# Mutating a minibinder against a Psychrobacter roadblock/LC7 protein

The target is a roadblock/LC7 domain-containing protein from Psychrobacter.

Target sequence: MQRLKNIFSGPMGVDKLSAVGSSILALVQALTNEAHLTGCRSVILDVQDGKIMISAVPNQHQPMIVIIVTKQQVLLGQIMYGMNKTINHLTELDQQYNNK

Starting binder: NNSSSSNILLFIIIRFDENGRPSRLYVVAQAPSLTVIYAYNVKTKTLFRRTIDEDGNEEDEEIEIDITDPLEVIQWAAQQAVEEVEEAEEEEQ

Co-folded model of the target and the binder:
Amino acid sequence: MQRLKNIFSGPMGVDKLSAVGSSILALVQALTNEAHLTGCRSVILDVQDGKIMISAVPNQHQPMIVIIVTKQQVLLGQIMYGMNKTINHLTELDQQYNNK
Amino acid sequence: NNSSSSNILLFIIIRFDENGRPSRLYVVAQAPSLTVIYAYNVKTKTLFRRTIDEDGNEEDEEIEIDITDPLEVIQWAAQQAVEEVEEAEEEEQ
């Protein structure tokens, strides 16, 4: 738990965080295109103390960057299930409040 | 590493406006017994909280905070959301 909190401590602003995430996704997409694969969905960083998944959701009028922080033992299937569940919750919440 | 046994997922979600600037920030802590969502509107500087329990019951609340810097809001919300789901998971014991 302390490690999850520490990820966001420091001088990095939200604009820099989103720019770093977008740059990582763009670099990975260029790599997958060289391998003749299409549709990079996400990047997973497997570090000593946990996992960070970065995903772009290209849907809708307003794109989203999703950053997921988990402990090391959390499996990819659990992360993907949680992401789908969370996106559904946010979609419902936004519709209820007219996406304002 | 004195980790909890629960599989807690922390989501930081940044939604952008037409100019490519952050417009909405979501912090979500997800555990088996409770999901906590903090939604921050960068333009209006309003913070909303939704909880969803394991039965699907939803509770909504507007949160009054003194913090307006988006990064500080994310840090505060992440700490709060994780603490709330950890507390809910401990009650399962």

Every structure described here, and every gain, loss or lack of change in binding, is a computed estimate rather than a measurement.

## The first strand and the helix

The L10T mutation, in the binder's first strand, is predicted to impair binding severely. In the starting design, L10 makes a main-chain hydrogen bond with target V69, part of the pairing that joins this strand to the target's sheet. The mutant cannot be placed reliably on the target, so there are no new contacts to read. Threonine has the same backbone groups, which suggests that the trouble lies in giving up a larger, nonpolar side chain. The starting design remains the incumbent, the best design so far.

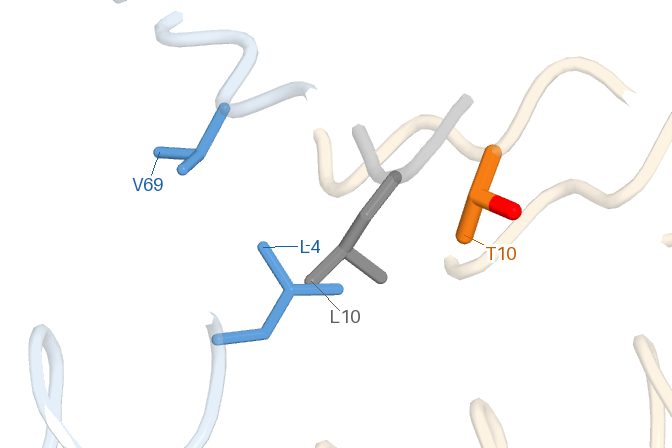
Binder mutation L10T is shown near target L4 and V69, with the old side chain gray, the new one orange and the target's residues blue. The close-ups each come from a single predicted structure, whose polar contacts are dashed; a bond that most other predictions lack is treated as absent in the text.

A78I, in the binder's helix, is predicted to improve binding. The alanine has no consistent contact with the target, whereas isoleucine reaches the ring of target F8. Elsewhere, binder F16 gains contact with target P63. The likely explanation is that the larger hydrocarbon side chain fills space that a methyl group leaves open. This mutant becomes the incumbent, and A78I is carried forward.

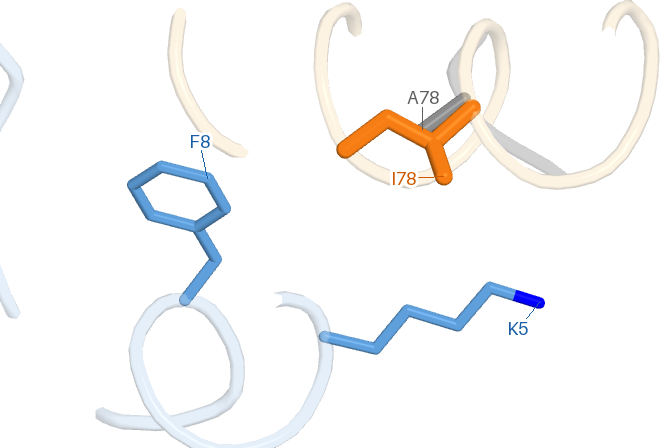
Binder mutation A78I is shown with target K5 and F8.

Back on the first strand, L9I leaves predicted binding about the same. Leucine rests against target T70 and I79; isoleucine keeps T70 and exchanges I79 for target V74, while binder V82 picks up target M1. This patch seems to accept either shape of aliphatic side chain. With nothing gained, the incumbent keeps its leucine.

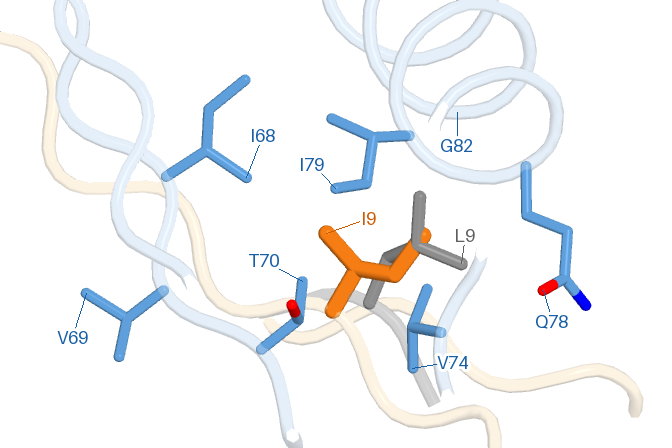
Binder mutation L9I is shown among target residues including T70, V74 and I79.

At the same position, L9H is predicted to impair binding greatly. Where leucine lies against target T70 and I79, the histidine mutant yields no dependable model of the complex. Since isoleucine is tolerated, a reasonable inference is that a flat, polar imidazole suits this largely nonpolar patch poorly. The mutation is dropped.

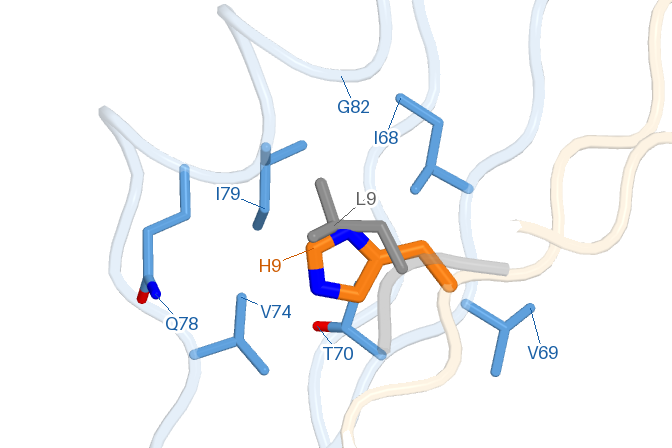
Binder mutation L9H is shown with nearby target residues, including I68, T70 and I79.

Toward the other end of the strand, R15I is predicted to impair binding. Arginine lays its long side chain against target Q62 and M64 and forms a salt bridge with target D94. Isoleucine still touches Q62 and M64 but has no charge to offer the aspartate. Binder I14 also loses target S18, although binder R24 now meets target D94 and binder V28 meets target L90. The missing salt bridge is the simplest explanation for the decline, and the incumbent stands.

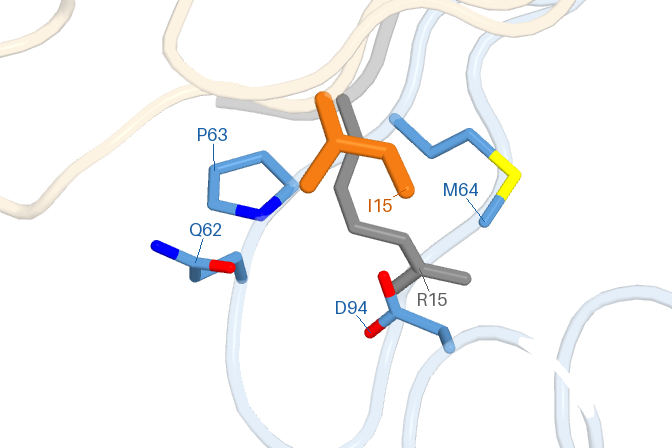
Binder mutation R15I is shown with target Q62, P63, M64 and D94.

Together, R15K in the strand and L71D near the start of the helix are predicted to improve binding greatly. Lysine does much what arginine does, touching target Q62 and M64 and pairing with target D94. At binder position 71, leucine's contact with target F8 gives way to an aspartate that sits against target G13 and accepts a hydrogen bond from the backbone of target V14. A carboxylate is a good partner for the free amide groups at the start of a helix, which is where V14 lies.

Binder L9 also gains target I68, and binder V82 gains target L4. The new hydrogen bond is an attractive explanation, but this mutant alone cannot divide the credit. It becomes the incumbent, carrying R15K and L71D along with A78I.

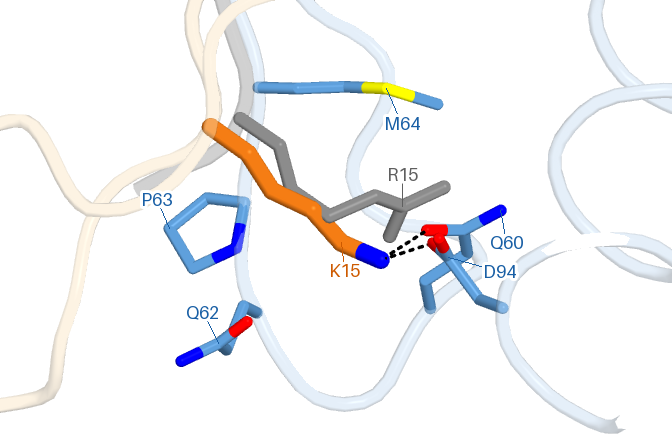
Binder mutation R15K is shown with target residues including Q62, M64 and D94.

## The rim and the face of the sheet

Q80E, in the binder's helix, has no appreciable effect on predicted binding. Neither glutamine nor glutamate keeps up any contact with the target, so the added charge apparently has nothing to act on across the interface. It is not retained.

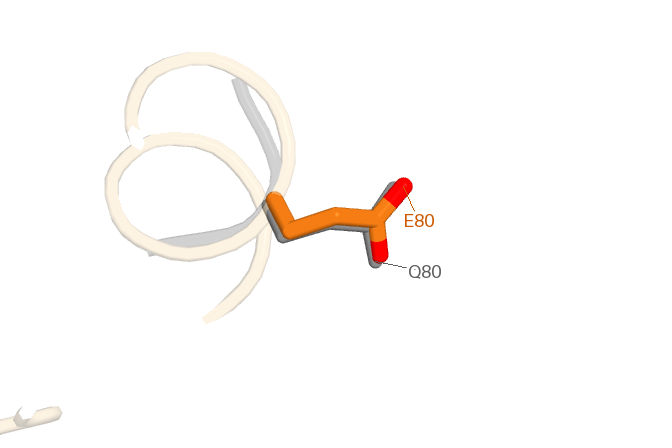
Binder mutation Q80E is shown, with no target residue near enough to be drawn.

The double mutant T46D and F48I, both in the binder's fourth strand, is predicted to bind about as well as the incumbent. Position 46 makes no lasting target contact with either side chain. At 48, isoleucine takes over phenylalanine's contact with target Y97, suggesting that an aromatic partner is unnecessary there. Binder I78 loses a contact it has with target K5 in the incumbent. Neither mutation is kept.

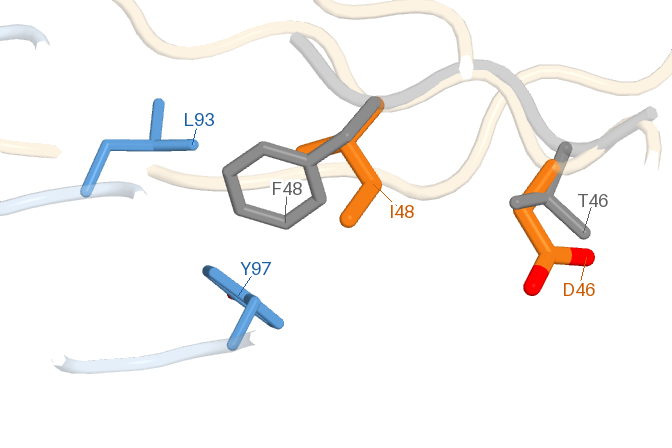
Binder mutations F48I and T46D are shown with target L93 and Y97.

Combining S6D, in the N-terminal loop, with F11M, in the first strand, also leaves predicted binding essentially unchanged. Serine touches target Q73, and aspartate adds a hydrogen bond to it. Methionine meets the same target residues as phenylalanine, I68, G82, M83 and T86, where the target's sheet and helix come together, and binder I37 gains target H89. A flexible nonpolar chain seems able to stand in for the ring, though the mutations could be offsetting each other. The incumbent is unchanged.

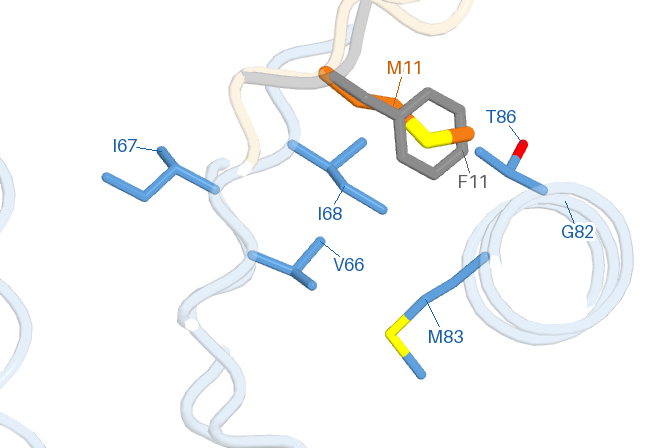
Binder mutation F11M is shown among target residues including I68, G82, M83 and T86.

Pairing S6D with T46D is likewise neutral for predicted binding. Binder D6 keeps serine's contact with target Q73 and adds hydrogen bonding to it, partly through backbone, while binder D46 remains unengaged. The contact between binder I78 and target F8 drops out. Hydrogen bonds from a loop may earn little because they compete with water and restrict a mobile segment. Both mutations are left behind.

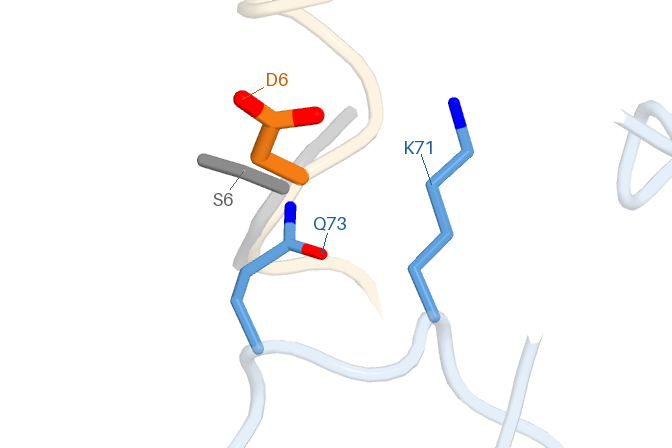
Binder mutation S6D is shown with target K71 and Q73.

On its own, F48I makes little difference to predicted binding. Isoleucine again replaces the ring against target Y97; binder A39 gains target L93, and binder D60 forms a hydrogen bond to target Q96. This argues against the earlier pairing with T46D having hidden a large effect at position 48. The incumbent keeps F48.

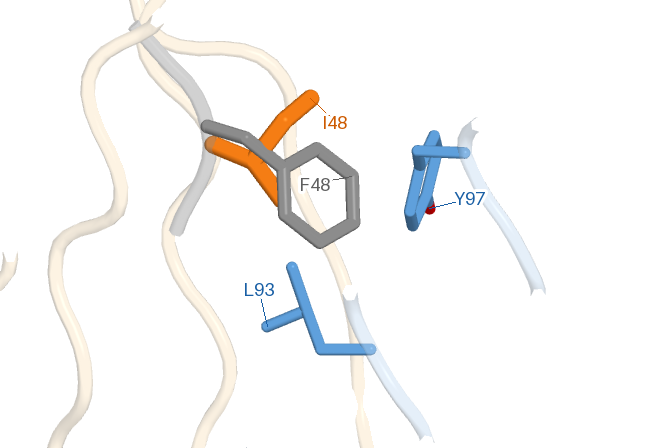
Binder mutation F48I is shown beside target L93 and Y97.

F11Y, on the first strand, is predicted to impair binding severely. Tyrosine retains phenylalanine's contacts with target I68, G82, M83 and T86, and even adds hydrogen bonds to the backbone of G82 and M83. Around it, however, binder Q30 loses both its hydrogen bond and its packing with target G82. Binder L9 trades target I68 for V74, and binder R24 gains a salt bridge with target D94.

Probably the hydroxyl is costly to bury and crowds a site that accommodates phenylalanine or methionine. The backbone groups of a helix are mostly satisfied already, so new hydrogen bonds to them need not repay that cost. F11 stays.

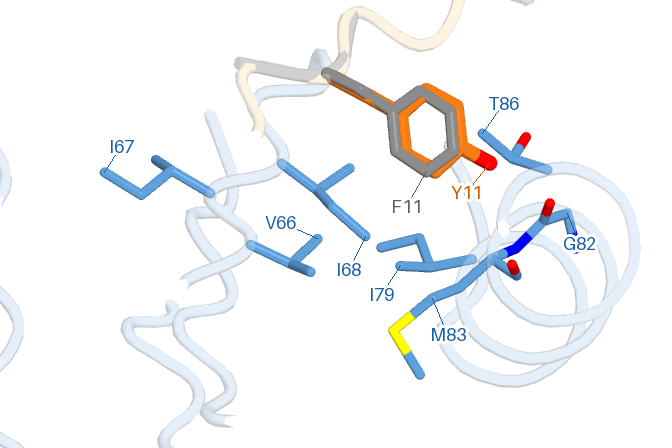
Binder mutation F11Y is shown with target residues including I68, G82, M83 and T86.

## The N-terminal segments and the polar contacts

In the binder's helix, V82L is predicted neither to improve nor to impair binding noticeably. Valine and leucine both lie against target L4 and K5. In the mutant, binder Q79 hydrogen-bonds to the backbone of target K5 and binder E86 forms a salt bridge with its side chain, while binder I78 loses touch with it. The contacts appear to be redistributed without net benefit, and V82 is kept.

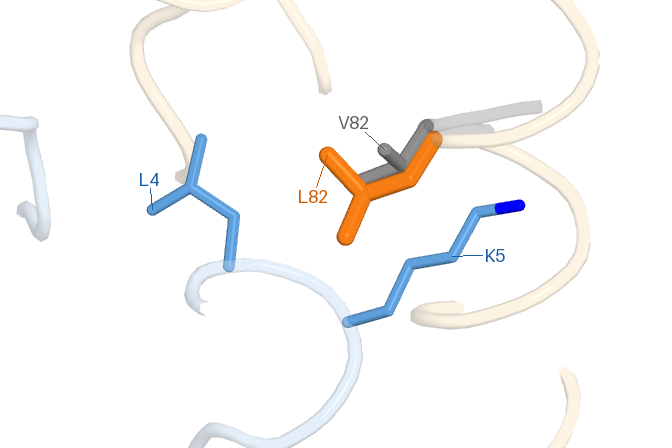
Binder mutation V82L is shown with target L4 and K5.

Predicted binding holds steady with S3N, near the binder's N-terminus. Neither serine nor asparagine settles against the target, as one might expect of small polar residues at the end of a chain. The mutation is not carried forward.

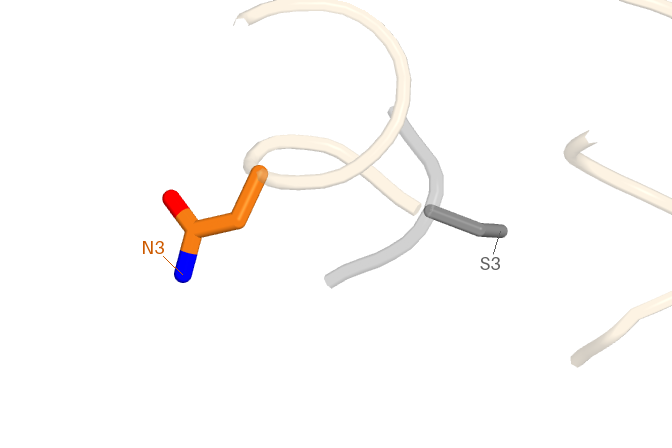
Binder mutation S3N is shown with the old binder superimposed on the new model and no target residue close enough to draw.

K15R, which restores the first strand's original arginine, leaves predicted binding about where it is. Like lysine, arginine contacts target Q62 and M64 and bridges to target D94. It adds a hydrogen bond to the backbone of Q62, while binder I78 loses target F8. This reversion separates the earlier pair of mutations: the large gain survives with either basic residue at 15, so L71D appears to account for it. The incumbent retains K15.

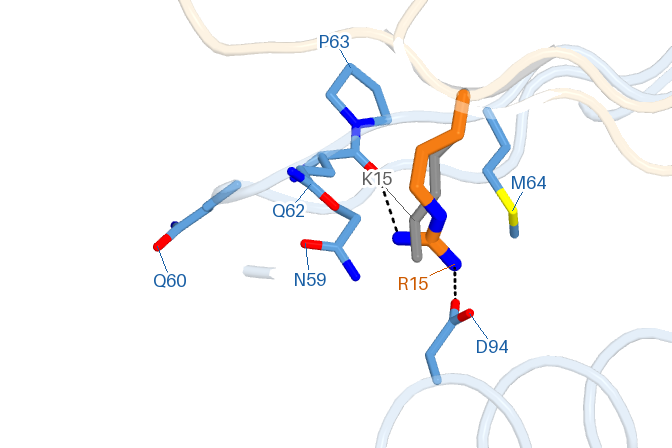
Binder mutation K15R is shown with target residues including Q62, M64 and D94.

S23A and Q30R, both in the binder's second strand, together produce no real change in predicted binding. Serine only grazes target Q62, and alanine has no persistent contact. Glutamine at 30 lies against target G82 and hydrogen-bonds to its backbone and to target T86; arginine keeps only the bond to T86. The G82 contacts thus look dispensable here, which suggests that their loss alone does not explain the F11Y result. Neither mutation is adopted.

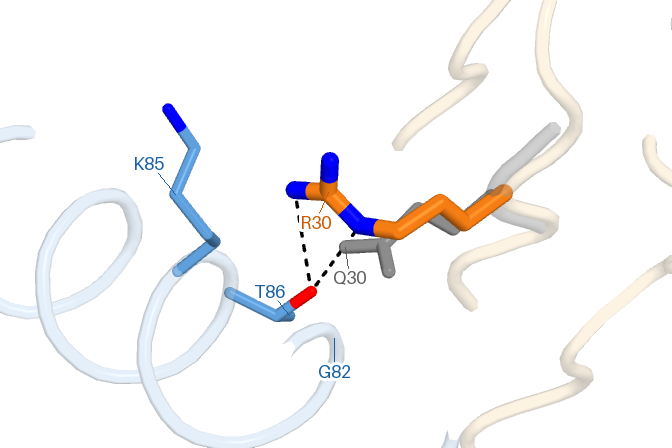
Binder mutation Q30R is shown with target G82, K85 and T86.

Near the start of the binder's helix, D71V is predicted to impair binding sharply. Valine still touches target G13, but its side chain cannot accept the hydrogen bond from the backbone of target V14. Binder I8 also shifts from target L4 to M1, and binder I78 loses target K5. With both leucine and valine faring much worse than aspartate, the inference is that this site needs a polar partner for the target's backbone. D71 stays.

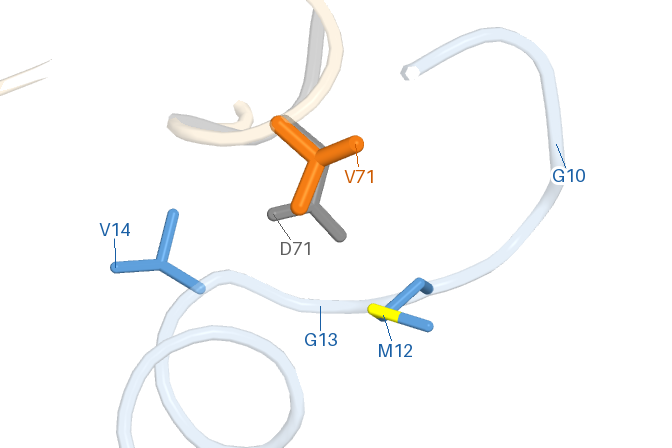
Binder mutation D71V is shown with target G10, M12, G13 and V14.

F48V, in the fourth strand, is predicted to leave binding much as it is. Unlike phenylalanine, the short valine makes no sustained contact with target Y97, and binder V82 loses target L4 as well. Since phenylalanine, isoleucine and valine all perform similarly, the contact from position 48 to Y97 probably contributes little. The incumbent stands.

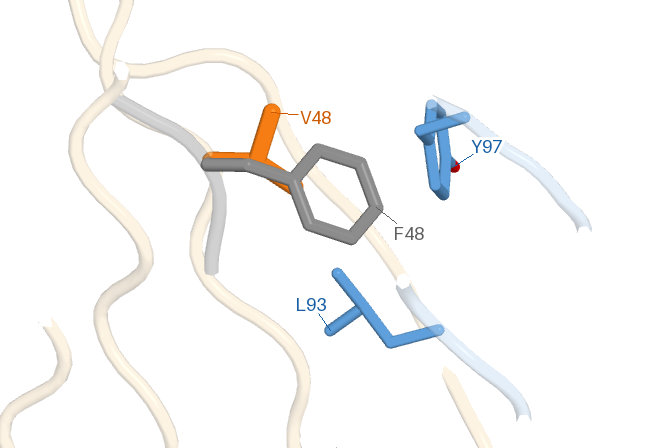
Binder mutation F48V is shown with target L93 and Y97.

## The interface as a whole

The best design overall carries R15K, L71D and A78I. It is predicted to bind far better than the starting design, and its interface is modelled with confidence.

Final binder: NNSSSSNILLFIIIKFDENGRPSRLYVVAQAPSLTVIYAYNVKTKTLFRRTIDEDGNEEDEEIEIDITDPDEVIQWAIQQAVEEVEEAEEEEQ

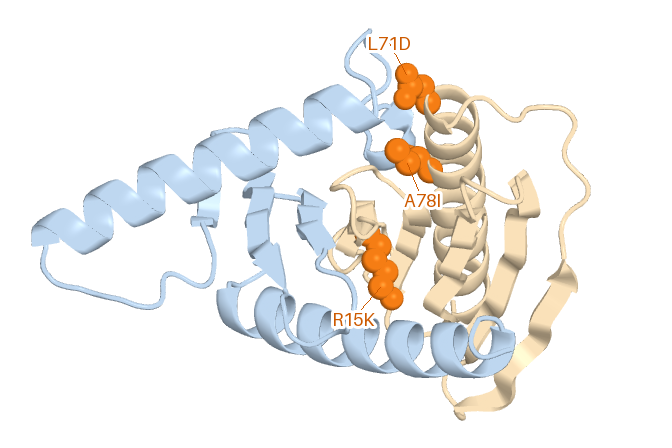
The whole final complex is shown with the target pale blue, the binder pale orange and the side chains that differ from the start as orange spheres.

The predictions favor a binder built around strand pairing, with the backbone of binder L10, I12, I14 and F16 bonded to target V69, I67, I65 and P63. Along that strand they favor leucine or isoleucine at 9, leucine at 10, and phenylalanine at 11, where methionine also seems tolerated. Binder position 15 does best with a long, positively charged side chain, lysine or arginine, that can reach target D94.

On the binder's helix, the predicted gains come from aspartate at 71, which meets the backbone of target V14, and isoleucine at 78, which adds nonpolar bulk near target K5 and F8. The individual contacts of I78 come and go in neutral mutants, so no single one clearly explains its benefit.

The changes to avoid, on these predictions, are added polarity in the nonpolar stretch of the strand, as in L9H, L10T and F11Y, and hydrocarbon side chains at 15 or 71. The substitutions tried at binder positions 3, 6, 23, 30, 46, 48, 80 and 82 offer no clear predicted advantage, even when they bring extra hydrogen bonds.